Mutating an antibody Fv against a bacterial blue copper domain

The target was a bacterial blue (type 1) copper domain-containing protein, possibly just one domain of it: MTVRAGTTVTWTNHDEEPHTVAASDGSFHSPGMGTGATFSHLFPATGTFDYVCSIHPMMHGTVVVTS

The starting design was an antibody Fv: VH: QVQLVQSGAEVKKPGSSVKVSCKASGGTFRINYFSWVRQAPGQGLEWMGWILPGFGLTNYAQKFQGRVIITADESSNTAYMELNSLKSEDTAVYYCAKSGYEETDHLGFRGSVGLVIWGQGTMVTVSS VL: DIVLTQTPLSLPVSLGDQASISCRSSQSVKKYGGNTYFHWYLQKPGQSPKLLIYKVSNRASGVPDRFSGSGSGTDFTLKISRVEAEDLGVYFCSQLGYSPPLTFGAGTKLELK

All structures and outcomes here were predicted by a model and may not reflect real binding. Numbering is sequential along each chain. Binder residues are marked VH or VL, and unmarked residues are the target's.

CDR-H3 lay along the target's strands. VH Leu107 made backbone hydrogen bonds to Trp11 and Tyr51, VH Phe109 packed against Val21, Tyr51 to Cys53, Met59 and His60, and the VH Arg110 backbone paired with that of His60. VH Tyr33, VH Trp50 and VL Tyr98 gathered around Met58, while VH Arg30 formed a salt bridge with Asp50.

1. With VH Leu107Ala/VL Tyr98Glu applied, binding was presumably reduced. The leucine had packed against Trp11, Thr12 and His19, and the tyrosine against Glu17, His56, Met58 and Met59. No reliable pose emerged, but lost packing and a new negative charge near Glu17 were plausible causes.

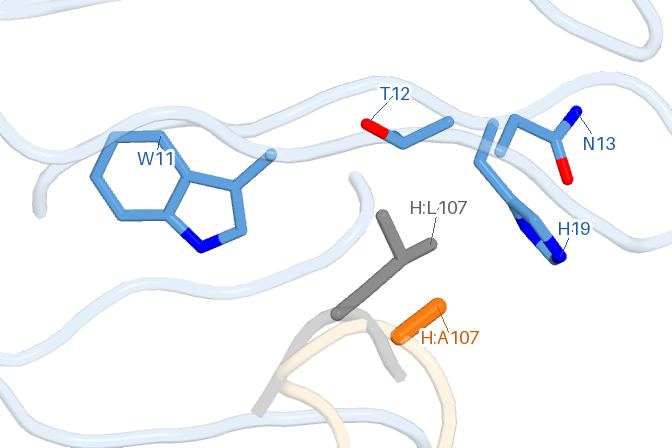
VH Leu107Ala near Trp11, Thr12 and His19, with the old side chain gray, the new one orange and target residues blue. These views use one predicted model apiece and draw its polar contacts as dashes; the description keeps to bonds found in a majority of the models.

2. The VH Leu107Pro/Phe109Val variant's affinity was estimated to be lower than that of the running best. Its placement was uncertain. Proline has no backbone NH to donate a hydrogen bond, and valine probably could not cover the largely hydrophobic patch under the phenylalanine.

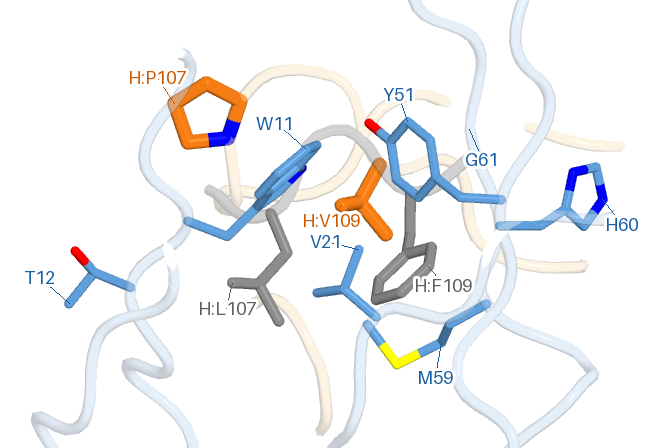
VH Leu107Pro/Phe109Val with Trp11, Val21, Tyr51 and His60.

3. In this model, VH Tyr33Phe/Arg110Met with VL Tyr98Asp appeared to leave the binder worse at binding. The pose was unresolved. Phenylalanine lacks the hydroxyl that presumably bonded to the Pro57 and Met58 backbone, and aspartate suits methionine neighbors poorly. The VH Arg110 bond had used backbone, which methionine retains.

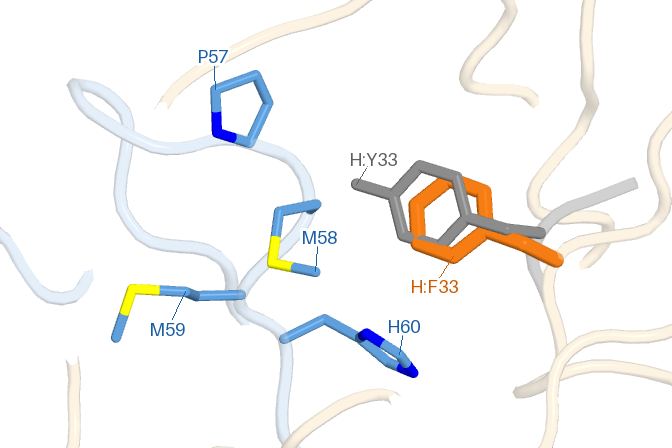
VH Tyr33Phe beside Pro57, Met58 and His60.

4. Against the running best, VH Tyr33Trp/Phe55Val/His106Lys was predicted to leave binding about unchanged, and it was not kept. The tryptophan still packed on Met58 but lost the hydrogen bonds, the valine reached only Ser24, and the lysine only His14. VH Leu107 also lost its backbone bonds. The contacts did not explain this tolerance.

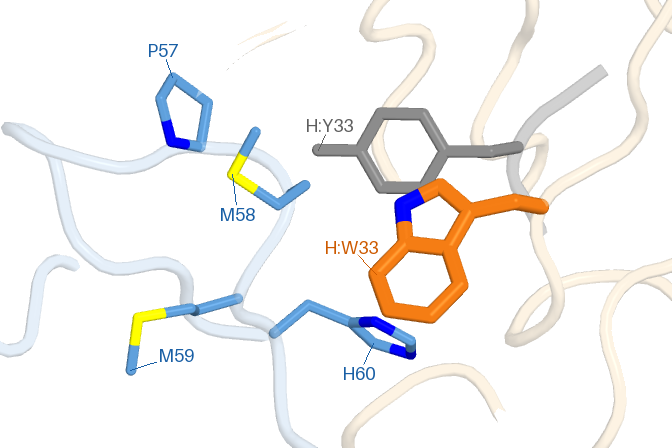
VH Tyr33Trp beside Pro57, Met58 and His60.

5. Engineered into the running best, VH Tyr101Asn/Phe109Val loosened predicted binding. The aromatic rings had both touched His60, and the model could not place the variant convincingly. This second setback involving VH Phe109Val suggested that its ring mattered, although that mutation was never tested alone.

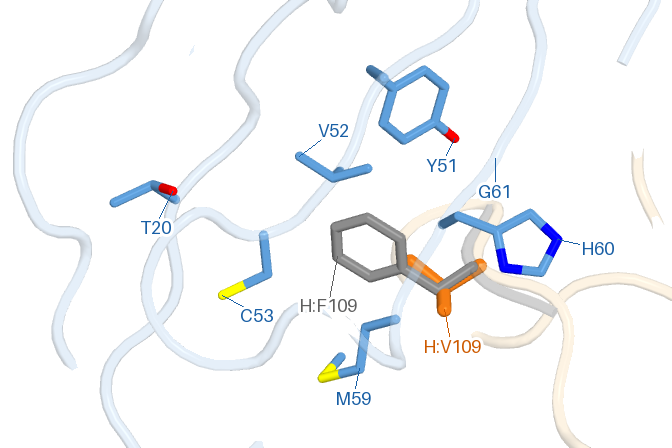
VH Phe109Val among Tyr51, Val52, Cys53, Met59 and His60.

6. The VH Tyr101Asp/Ser112Met variant was expected to bind better and became the running best. The aspartate gave up the tyrosine's packing on His60, and neither new residue touched the target steadily. Elsewhere, VH Tyr33 lost its bond to Pro57. Contacts could not account for the gain, which may have come from loop shape.

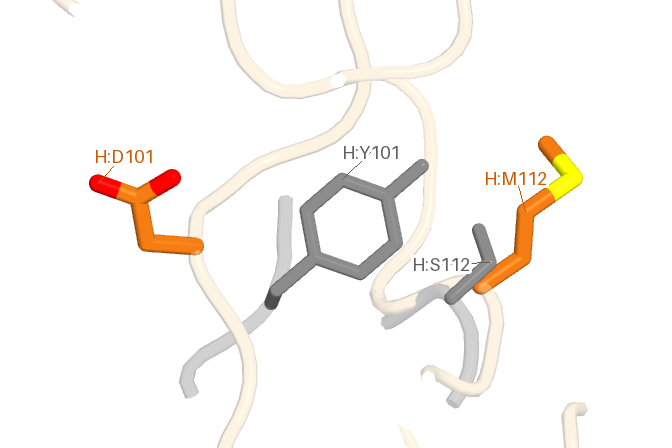
VH Tyr101Asp/Ser112Met, with the old binder laid onto the new pose and no target residue near enough to draw.

7. With VH Asp105Met/His106Ser/Gly111Ala applied, binding was presumably enhanced, and all three were carried forward. The methionine, which only grazed His14, removed a negative charge that had sat close to Asp15. The small, polar serine kept the histidine's hydrogen bond to the His14 backbone and added bonds to Asn13 and the Thr12 backbone. The alanine brushed Met58 and Met59. Less repulsion and more hydrogen bonding may together have outweighed losing the VL Lys30 salt bridge to Glu17.

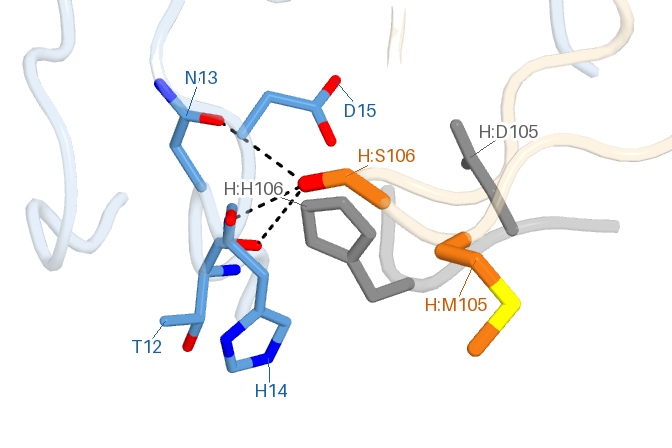
VH Asp105Met/His106Ser beside Thr12, Asn13, His14 and Asp15.

8. The affinity of VH Leu57Asn with VL Ser99Thr/Pro100Gly was estimated to be close to that of the running best, which stayed in place. Packing by the leucine on Val52 and the proline on Pro57 gave way to glancing contacts, and the threonine touched only lightly. A new hydrogen bond from VL Tyr98 to His56 may have compensated.

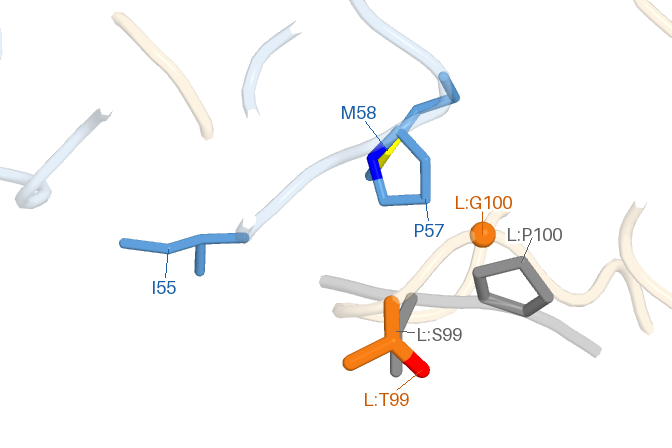
VL Ser99Thr/Pro100Gly near Ile55, Pro57 and Met58.

9. In this model, VH Leu57Asn/Glu103Asp/Val116Gly with VL Pro100Gly appeared to improve binding, giving a new running best. This time the asparagine traded packing on Val52 for a hydrogen bond to Ser24, while the other three new residues made no steady contact. VH Glu102 gained a hydrogen bond to His60, and VH Met105 packed on Met59, hinting that CDR-H3 had settled differently. Two of these mutations had appeared in variant 8 without a net gain, so context evidently mattered.

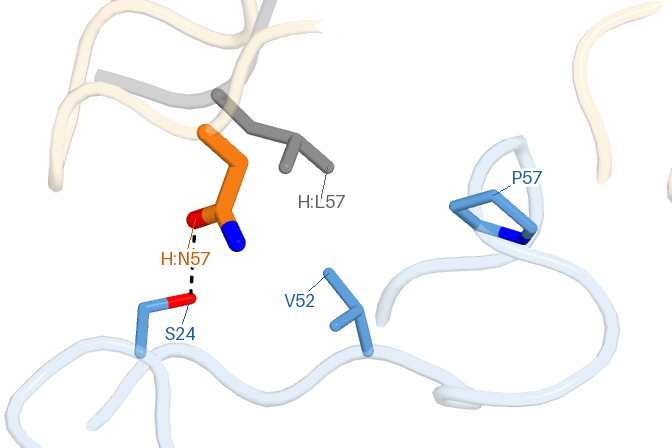
VH Leu57Asn with Ser24, Val52 and Pro57.

10. Against the running best, VH Glu102Asp/Val113Thr with VL Ser99Thr was predicted to make little difference and was set aside. The shorter aspartate no longer reached His60, but VH Ser106 gained hydrogen bonds to Asn13 and Asp15, perhaps balancing the loss. VH Thr113 made no steady contact, and VL Thr99 skimmed Ile55, Pro57 and Met58.

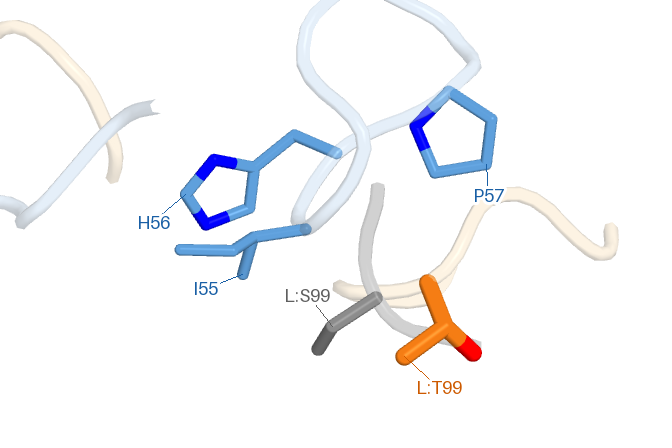
VL Ser99Thr near Ile55, His56 and Pro57.

11. Engineered into the running best, VH Tyr33Phe/Leu107Ile/Arg110Pro/Ala111Gly greatly loosened predicted binding. No dependable pose remained to inspect. Proline at VH 110 could not donate a backbone hydrogen bond to His60, a likely cost. The missing tyrosine hydroxyl, altered branching beside Trp11 and a more flexible glycine could also have contributed.

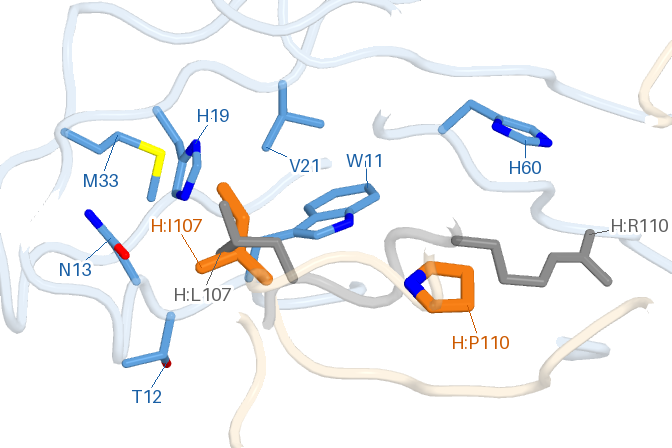
VH Leu107Ile/Arg110Pro with Trp11, Thr12, His19 and His60.

12. The VH Val113Thr/VL Ser99Thr variant was expected to bind worse and was dropped. VH 113 stayed clear of the target, and VL Thr99 packed on Ile55, which the serine had only brushed, so the contacts offered no explanation. Variant 10 had held level with this pair plus VH Glu102Asp, suggesting that the glutamate's bond to His60 was dispensable there.

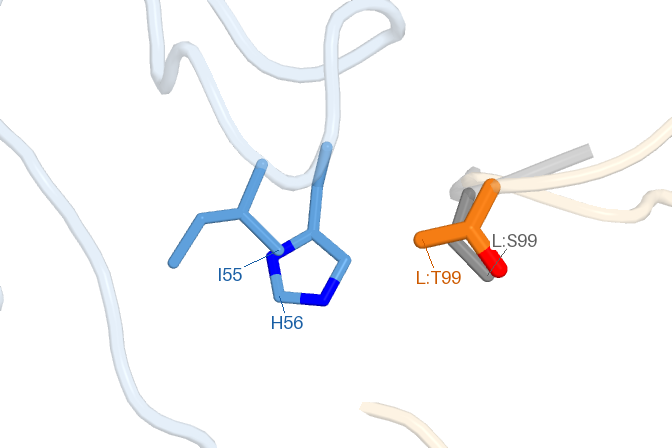
VL Ser99Thr beside Ile55 and His56.

13. With VH Ile31Val/Ser106Asn/Gly108Pro applied, binding was presumably much reduced. The valine, like the isoleucine, made only faint contact. The asparagine bonded to Asp15 instead of the Thr12 and His14 backbone. The proline gained packing on Trp11 and a backbone bond to Tyr51, but VH Glu102 left His60 and VH Met105 left Met59. Replacing the flexible glycine may have distorted the loop.

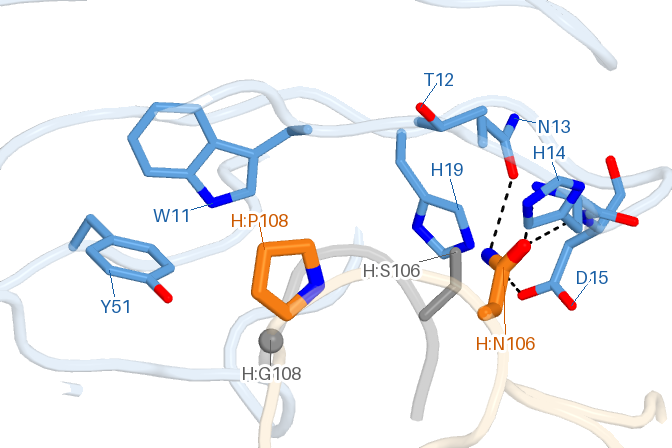
VH Ser106Asn/Gly108Pro with Trp11, His14, Asp15 and Tyr51.

14. The affinity of VH Gly108Leu with VL Leu96Val/Tyr98Gln was estimated to be far lower than that of the running best. The leucine reached Trp11 and Tyr51 as the proline had, and the same VH Glu102 and VH Met105 contacts vanished. Meanwhile the valine barely reached Met58 and the glutamine lost it, so both a shifted loop and poorer hydrophobic cover were possible causes.

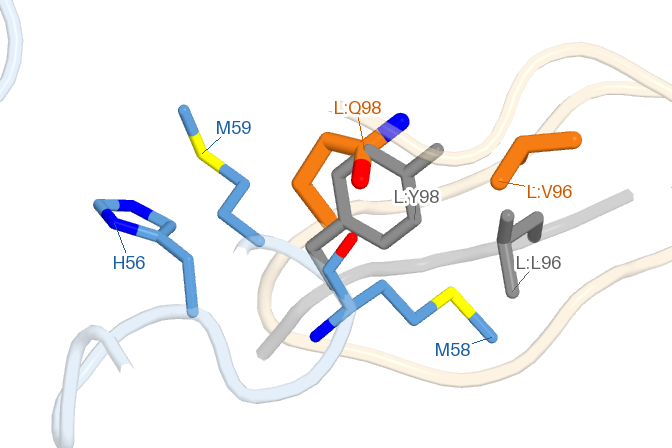
VL Leu96Val/Tyr98Gln beside His56, Met58 and Met59.

15. In this model, VH Phe55Trp/VL Leu96Val appeared to leave the binder far worse at binding. The tryptophan added a hydrogen bond to Ser24 and kept packing on Asp50, but lost Asp25. The shorter valine again withdrew from Met58. Its presence in two large declines made it a suspect, though the bulkier ring could have shared the blame.

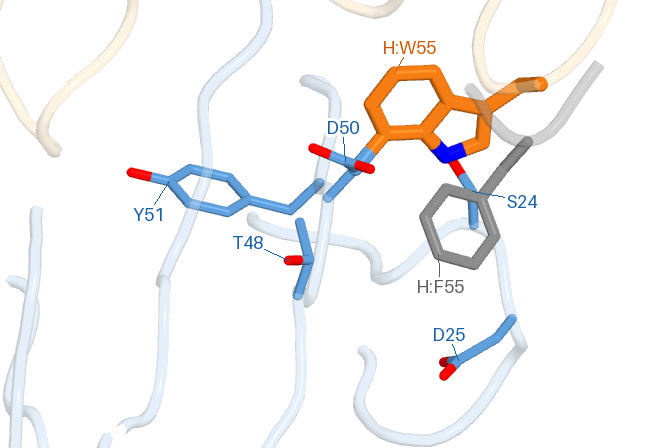
VH Phe55Trp with Ser24, Asp25 and Asp50.

The best design was variant 9, which combined the mutations of variants 6, 7 and 9 and was predicted to bind far better than the start: VH: QVQLVQSGAEVKKPGSSVKVSCKASGGTFRINYFSWVRQAPGQGLEWMGWILPGFGNTNYAQKFQGRVIITADESSNTAYMELNSLKSEDTAVYYCAKSGDEDTMSLGFRAMVGLGIWGQGTMVTVSS VL: DIVLTQTPLSLPVSLGDQASISCRSSQSVKKYGGNTYFHWYLQKPGQSPKLLIYKVSNRASGVPDRFSGSGSGTDFTLKISRVEAEDLGVYFCSQLGYSGPLTFGAGTKLELK

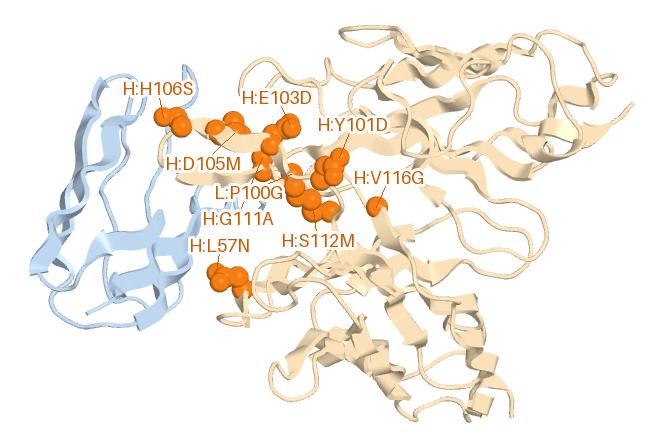
The final complex, with the target pale blue, the binder pale orange and the mutated side chains as orange spheres.

The predictions favored a CDR-H3 held against the target by backbone hydrogen bonds, from VH Leu107 to Trp11 and Tyr51, VH Arg110 to His60, and VH Met112 to Met58. They favored hydrophobic bulk from VH Leu107 and VH Phe109, with glycine between them. Around Met58, the preferred side chains were large and aromatic or aliphatic: VH Tyr33, VH Trp50, VL Leu96 and VL Tyr98. At the polar edges, the best model had an uncharged VH Met105, a small hydrogen-bonding VH Ser106, VH Asn57 bonded to Ser24, and VH Arg30 opposite Asp50.

The predictions disfavored proline at VH 107, 108 or 110, smaller side chains at VH 109 or VL 96, and acidic residues at VH 105 or VL 98, near the target's own acids. Because mutations always came in groups, these preferences were inferences, and an added contact alone did not ensure better predicted binding.